Design review of a nanobody against ribonuclease H

The target was ribonuclease H from leotiomyceta: MVYGINLYADGGCRGNGNGQPGAIGAAAVLFKKRPGRWRSKHSVALPRNPPPTNQCAELTAVILALSKALEEYDKMLTQPRFDVTIHVDSKYAIGCMTEWIHKWRRNGWTNQRGEPVANRDLIMKASALDQRLKQLGSVYYQWIPRDENWRADQLCNENMDRQPIYI

The starting nanobody (VHH), numbered sequentially along its chain, was: EVQLAESGGGLVEPGGSLRLSCAASGRTFSSHIFGWGRQAPGKQRELVATIIFRFVTLYVDSVKGRFTISRDNAKNTVYLQMNSLKPEDTAVYYCNARPPSWDTPGGESWGQGTQVTVSS

This is the structural model for those sequences.
Amino acid sequence: MVYGINLYADGGCRGNGNGQPGAIGAAAVLFKKRPGRWRSKHSVALPRNPPPTNQCAELTAVILALSKALEEYDKMLTQPRFDVTIHVDSKYAIGCMTEWIHKWRRNGWTNQRGEPVANRDLIMKASALDQRLKQLGSVYYQWIPRDENWRADQLCNENMDRQPIYI
Amino acid sequence: EVQLAESGGGLVEPGGSLRLSCAASGRTFSSHIFGWGRQAPGKQRELVATIIFRFVTLYVDSVKGRFTISRDNAKNTVYLQMNSLKPEDTAVYYCNARPPSWDTPGGESWGQGTQVTVSS
């Protein structure tokens, strides 16, 4: 028996997203249990020190989706084949998870410009969760346009709207 | 509403360890996001550790590798294990809770705080 789930994830920053002082960020995941109805919505503020980047927020959103998928599997009374589809509007996150990590293992964790891989710790955390899920079934990363991911984007923005102002 | 009570603060020498506890009461859900913030005198409160779901943890760089956030859902308790403490870790530490959804009015809760002092 095969059990499939679909998650939608987004991450974002305000204050330029380049790690500028004062930047804030959020990551969000939505899970459907059945068509036409969102089962759960989650969002989290990113740490502010160091200031978050768009890439950090996007990878954190993938981590949330992978972790949520594992939580849903752990609730099951049986052990079906488990197929997970993670919908994101980040080609960076998809590239990390499906393509570049294999190359980085071979080249000593450097990018094509010879620089150390950015976000290595987040990517490795996401990869560990991905590997756990792949022992149970399949994990797919589906790119979608931002206007098709508007609910996750809205969660990020609403989270950032409500983050406290520290003075 | 969620109510939070911290304990476990105290005076400790540099390099020492403390374990903070946060008892959550009231309407507590297993999907709540918990965290620890700290505020040193004259500084802004900063959220230093967050735990999401059962095993997703986020840390600021200044505490990575030294602090560990964890939770025990059966006891509705959140912990912060603080190792290799430094004088710059001196602060009032506050437990934080947020519901899983942003649409809950006034949904963020903070505890009363527990003082951690790291000095010789």

All structures were computer models, and every effect on binding was predicted from them rather than measured.

1. R54E, in the nanobody's CDR2, was predicted to be strongly deleterious. In the starting design, Arg54 formed a salt bridge with target Asp74 and a hydrogen bond from its backbone to target Glu71. The glutamate variant could not be placed reliably on the target, plausibly because a negative charge now faced acidic residues. The starting design remained the template, the design on which the next mutation was made.

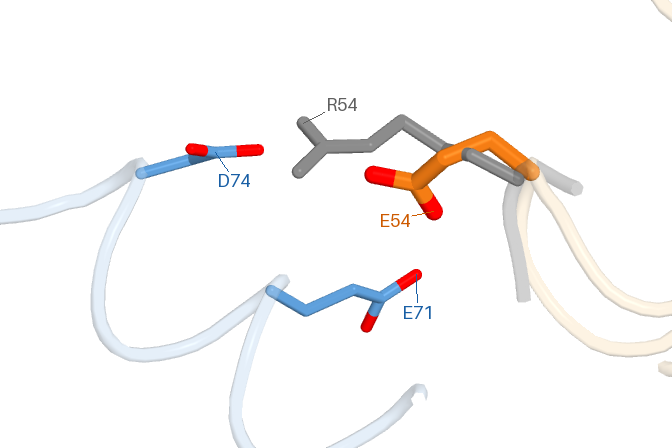
R54E overlaid on the template's pose, with the old side chain in gray, the new one in orange, and target Glu71 and Asp74 in blue. The close-ups each come from a single predicted structure, whose polar contacts are dashed; the text goes by what most predictions agree on, which may be fewer bonds.

2. R54N also ranked far worse than the template. Asparagine is short and uncharged, so it could not reproduce the salt bridge to target Asp74, and no dependable complex emerged. Since a neutral residue fared badly too, avoiding repulsion was apparently not enough: the site seemed to need arginine's positive charge, its reach, or both.

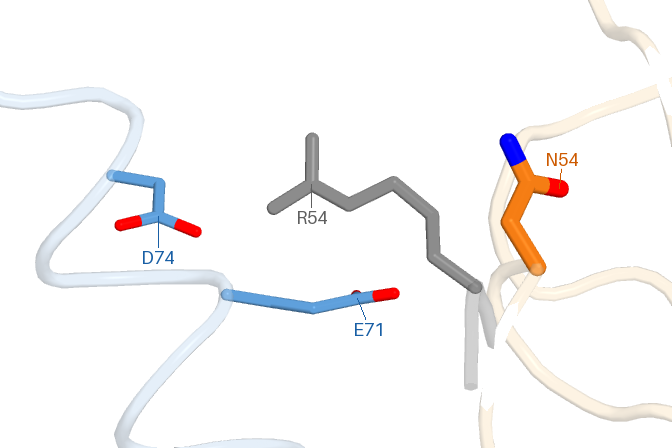
R54N overlaid on the template's pose, beside target Glu71 and Asp74.

3. V56I, in CDR2, was predicted to diminish binding sharply. Val56 rested against Ile63 in a target helix, whereas the isoleucine variant had no well-defined binding mode. Isoleucine is only one carbon larger and similarly hydrophobic, so a tight fit may have been the cause, though the contacts did not establish this. Valine stayed.

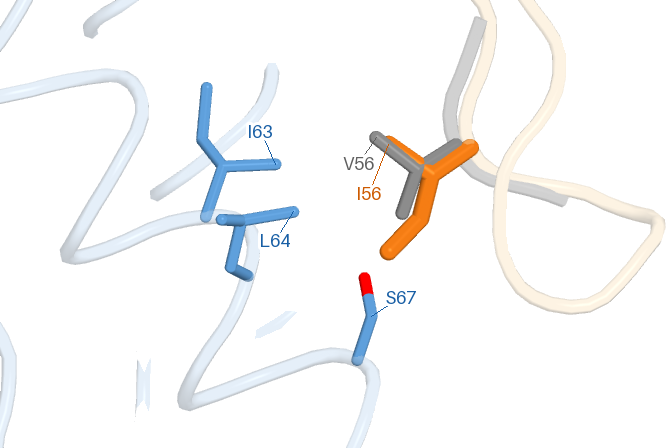
V56I superimposed on the template's pose, with target Ile63, Leu64 and Ser67.

4. F53I, also in CDR2, scored far below the template. The Phe53 ring lay against target His42, on a strand, and Leu64, Lys68 and Glu71, on a helix. With isoleucine, the nanobody's placement became uncertain. A compact, branched side chain probably could not span strand and helix as the flat ring had, and the mutation was dropped.

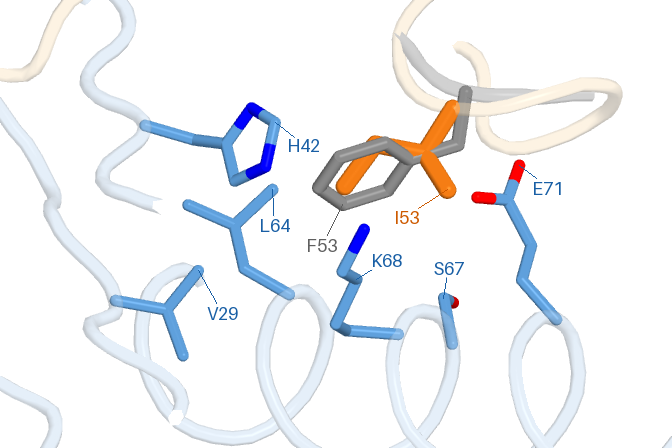
F53I superimposed on the template's pose, among target residues including His42, Leu64, Lys68 and Glu71.

5. With L58M, at the end of CDR2, predicted binding was reduced. Leu58 touched target Pro47 and Thr60, while methionine kept Pro47 and exchanged Thr60 for Val44. That exchange alone did not explain the result, although a flexible, unbranched chain may have filled the space less snugly than leucine. The template was unchanged.

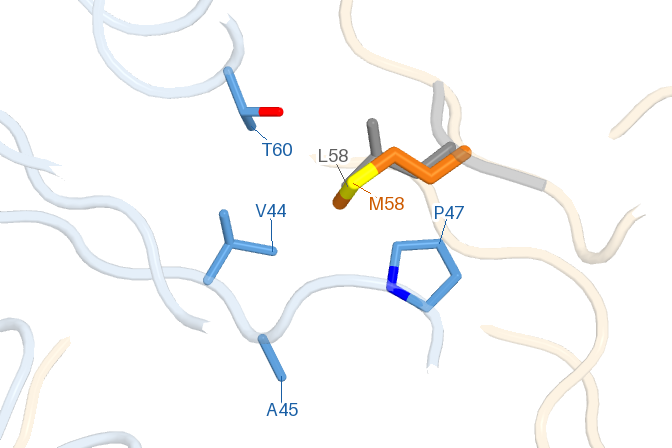
L58M with target Val44, Ala45, Pro47 and Thr60.

6. H32P, in CDR1, was predicted to be beneficial. His32 had made no consistent contact, whereas proline settled against target His42. CDR2 contacts shifted as well: Phe55 reached target Glu71, Val56 reached target Leu129, and Leu58 traded target Thr60 for Lys125, while the backbone of Arg54 lost its hydrogen bond to target Glu71. Proline restricts the backbone, so the gain may have come from shaping the loop as well as from direct packing. This variant became the template.

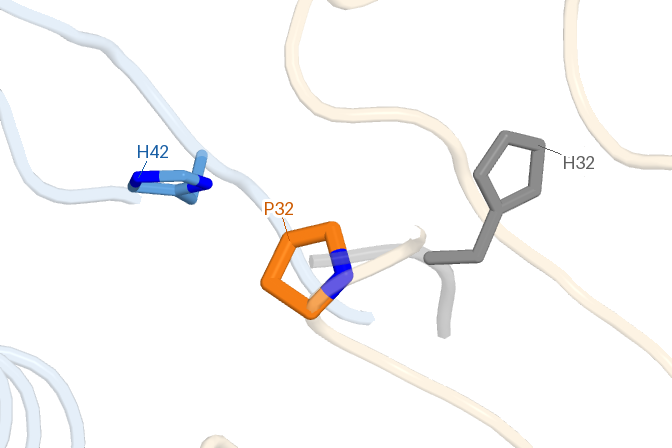
H32P next to target His42.

7. R54E, repeated on the template containing Pro32, again ranked far worse. Arg54 now held only its salt bridge to target Asp74, yet reversing the charge still left the nanobody without a credible placement. This suggested that the charge pairing mattered even without the earlier backbone hydrogen bond. Arginine was retained.

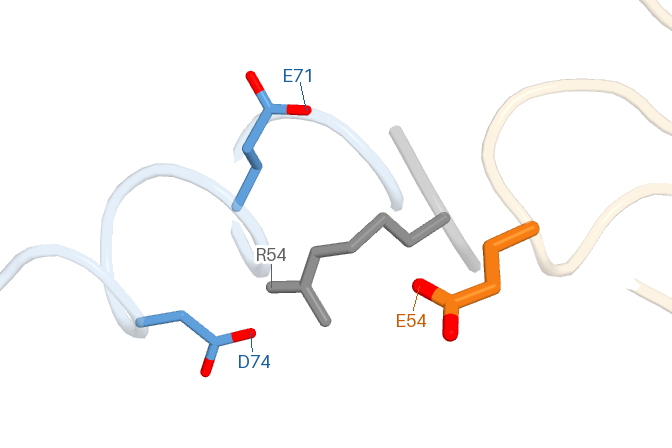
R54E with target Glu71 and Asp74.

8. T57G, in CDR2, was predicted to boost binding greatly. Threonine and glycine both hydrogen-bonded to target Lys125 through their backbone, so that bond needed no side chain. Nearby, nanobody Val56 took over from Leu58 in packing against the same lysine, and Pro32 lost contact with target His42. These modest shifts hardly accounted for so large a gain. Glycine may have relieved crowding or allowed a backbone shape that threonine disfavors. The mutation joined H32P in the template.

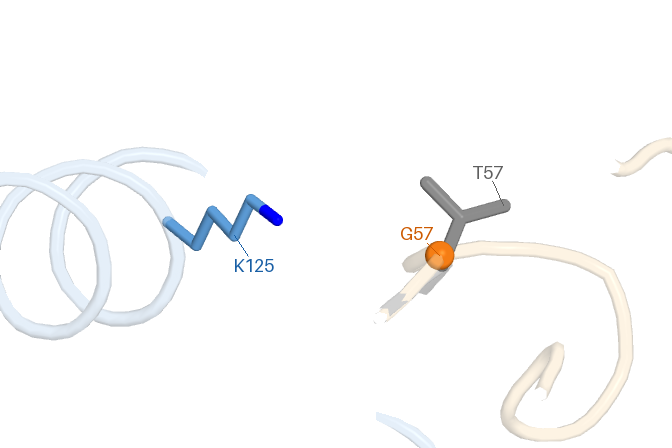
T57G beside target Lys125.

9. F55W, in CDR2, was predicted to be neutral. Phe55 lay across a helical surface formed by target Ser67, Leu70, Glu71, Leu129 and Arg132, and tryptophan kept all of these except Glu71. Either ring apparently covered the leucines adequately, with no benefit from the extra bulk, so the template kept phenylalanine.

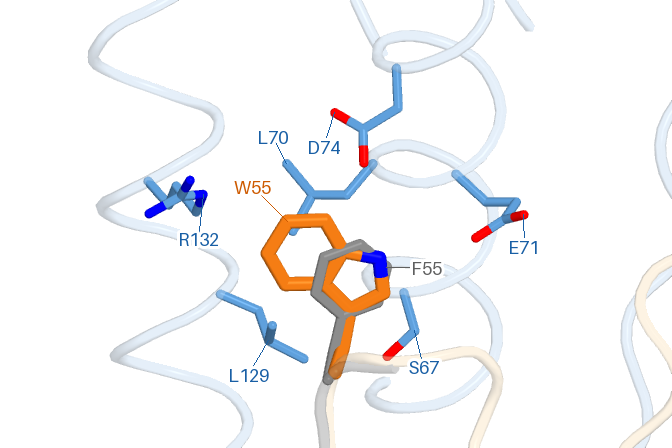
F55W among target Ser67, Leu70, Glu71, Asp74, Leu129 and Arg132.

10. W102E, in CDR3, scored above the template. Trp102 had touched target Glu158 and Arg162 in the starting design but by now had no stable partner. Glutamate made a backbone-to-backbone hydrogen bond with target Lys41, hydrogen-bonded to both the side chain and backbone of Ser43, and fitted against those residues, His42 and Leu155. Elsewhere, Pro32 regained target His42, Pro100 replaced its packing on that histidine with a hydrogen bond from its own backbone, Arg54 added a salt bridge to target Glu71, and Phe53 lost target Leu64. A slender hydrogen-bond acceptor probably suited this polar strand better than a bulky ring did. The mutation was carried forward with H32P+T57G.

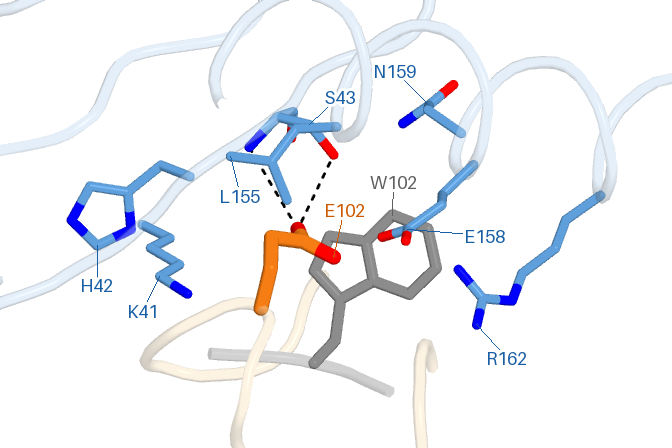
W102E with target Lys41, His42, Ser43, Leu155, Glu158, Asn159 and Arg162.

11. L58S reduced predicted binding severely. In the template, Leu58 of CDR2 leaned on Pro47 in a target loop, but with serine the modelled complex was unreliable. Small, polar serine presumably left that nonpolar surface uncovered. Together with the milder loss from methionine, this suggested that both hydrophobicity and shape counted here, and leucine stayed.

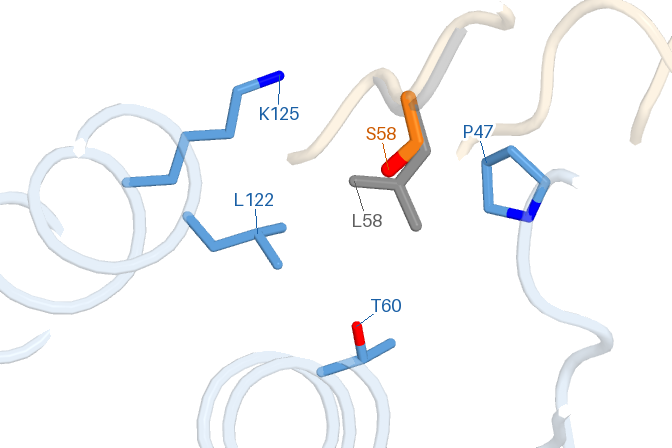
L58S overlaid on the template's pose, with target Pro47, Thr60, Leu122 and Lys125.

12. F53W left predicted binding essentially unchanged. Tryptophan met the same target residues as phenylalanine did: His42, Ser67, Lys68 and Glu71. The site seemed to have room for a larger ring but offered it no new partner, and the mutation was not adopted.

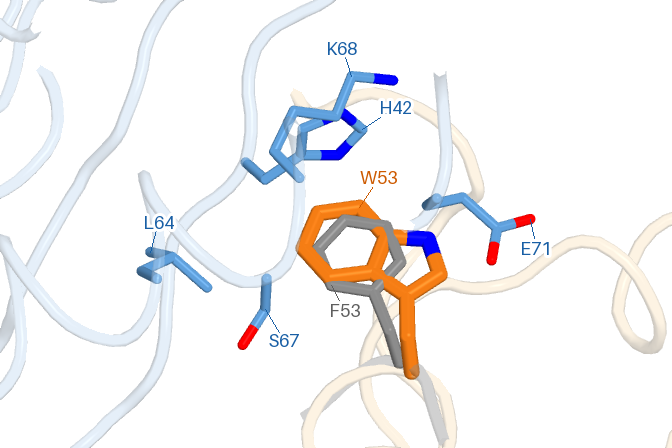
F53W among target His42, Leu64, Ser67, Lys68 and Glu71.

13. E102Y ranked worse than the template. Tyrosine only grazed target Lys41, giving up glutamate's hydrogen bonds to Lys41 and Ser43 and its close fit along the strand. Nanobody Pro100 reverted from hydrogen bonding to packing against target His42, Pro32 lost that histidine, and framework Val60 lost target Pro47. Phe53 recovered target Leu64, but Arg54 came near the similarly charged target Arg132. Like tryptophan, tyrosine appeared unable to hold CDR3 against the strand, so Glu102 was kept.

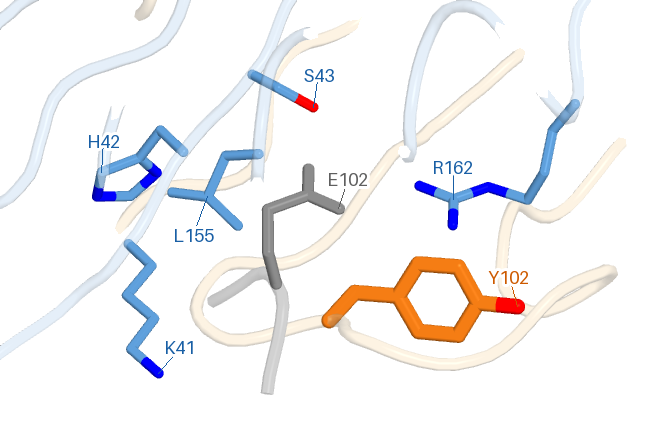
E102Y with target Lys41, His42, Ser43, Leu155 and Arg162.

14. F55G was predicted to be highly deleterious. It removed the ring that covered target Leu70 and Leu129 and touched Ser67, Glu71 and Arg132, and no trustworthy binding mode remained. Glycine had helped at nanobody position 57, where the contact ran through the backbone, but here the side chain itself probably served as an anchor. Phe55 was retained.

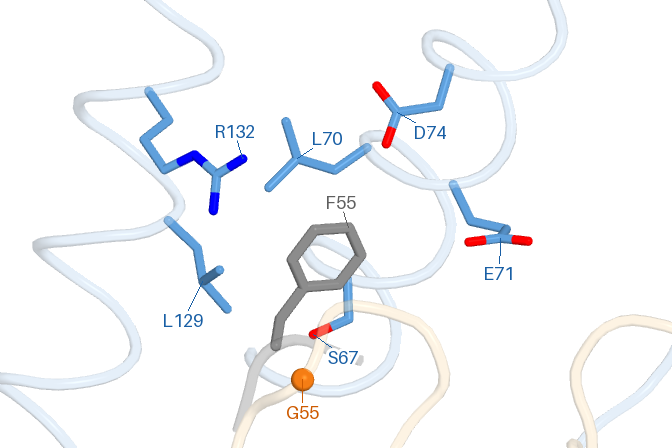
F55G superimposed on the template's pose, with target Ser67, Leu70, Glu71, Asp74, Leu129 and Arg132.

15. F53Y scored about level with the template. Tyrosine preserved the ring's contacts with target His42, Ser67, Lys68 and Glu71, reached Leu64 and hydrogen-bonded to His42. Meanwhile, nanobody Val60 lost target Pro47, Ser101 lost its hydrogen bond to the backbone of target Lys41, and Arg98 no longer sat near the like charge of target Arg162. Gains and losses may have cancelled, and the template stood. Across the variants at position 53, an aromatic ring seemed to matter more than which ring it was.

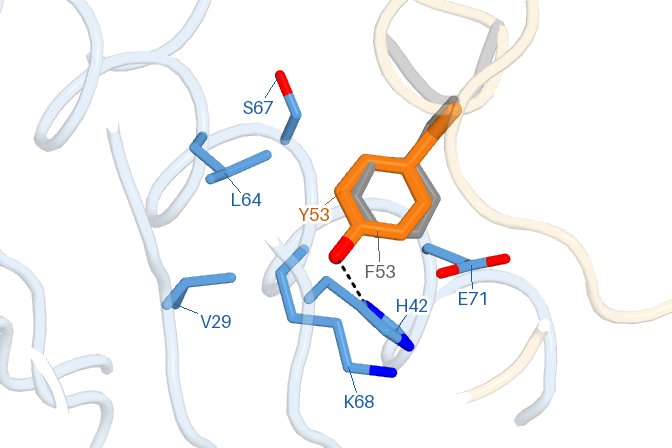
F53Y among target Val29, His42, Leu64, Ser67, Lys68 and Glu71.

16. I52L, in CDR2, was predicted to be neutral. Ile52 contacted target Leu64, and leucine kept that contact while adding Val44, although nanobody Phe55 lost target Leu129. This hydrophobic patch apparently accepted either branching pattern at the same side-chain volume. Isoleucine remained in the template.

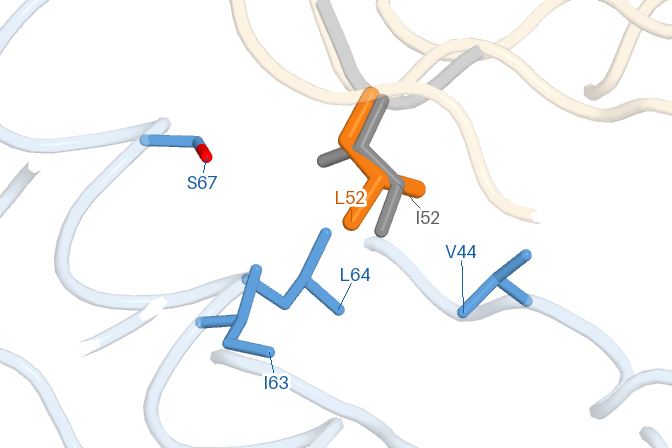
I52L with target Val44, Ile63, Leu64 and Ser67.

17. With F55Y, predicted binding was about the same. Tyrosine retained the packing against target Ser67, Leu70, Glu71, Leu129 and Arg132, and added hydrogen bonds to Asp74 and the backbone of Glu71. Those bonds may only have repaid the cost of taking the hydroxyl out of water. The mutation was not carried forward.

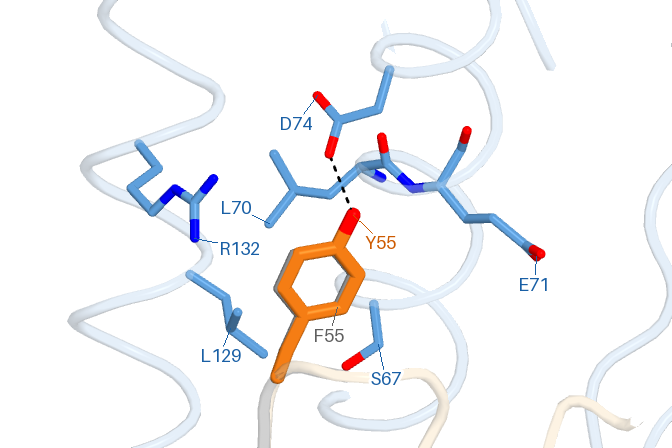
F55Y among target Ser67, Leu70, Glu71, Asp74, Leu129 and Arg132.

The best design overall was H32P+T57G+W102E, which ranked far better than the starting nanobody and had a confidently modelled interface: EVQLAESGGGLVEPGGSLRLSCAASGRTFSSPIFGWGRQAPGKQRELVATIIFRFVGLYVDSVKGRFTISRDNAKNTVYLQMNSLKPEDTAVYYCNARPPSEDTPGGESWGQGTQVTVSS

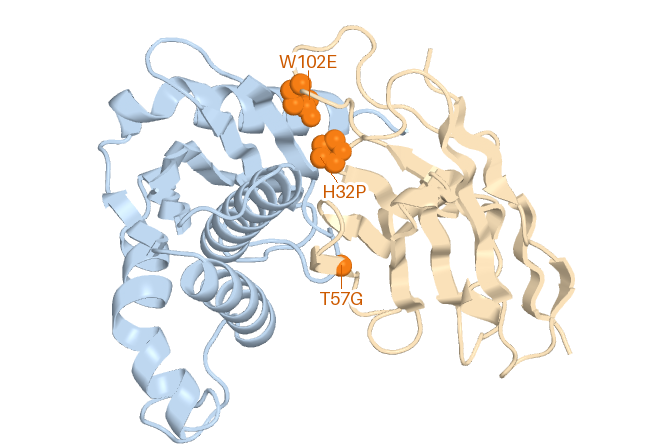
The final complex, with the target in pale blue, the nanobody in pale orange and the side chains changed by H32P+T57G+W102E as orange spheres.

For this target, the predictions favored an interface built around CDR2. They called for aromatic rings at nanobody position 53, between target His42 and the helix carrying Lys68, and at position 55, over target Leu70 and Leu129. Phenylalanine, tyrosine and tryptophan served about equally at both. Between the rings, they favored Arg54 facing the target's acidic Glu71 and Asp74. The aliphatic positions differed in tolerance: nanobody position 52 accepted isoleucine or leucine against target Leu64, whereas Val56 against target Ile63 and Leu58 against target Pro47 outranked every replacement tried.

The predicted gains came from glycine at nanobody position 57, whose backbone bonded to target Lys125, proline at 32 against target His42, and glutamate at 102, hydrogen-bonded to the target strand from Lys41 to Ser43. Framework residues extended the final interface, including Asp61 with target Asn49, Lys64 with target Asp121 and Gln44 with target Tyr166, but their importance was never tested.

The predictions argued against an acidic or short neutral side chain at nanobody position 54, loss of the ring at 53 or 55, even slightly more bulk at 56, a flexible or small polar residue at 58, and a large aromatic at 102. Where a ring already fitted, enlarging it or adding a hydrogen-bonding hydroxyl brought no predicted advantage.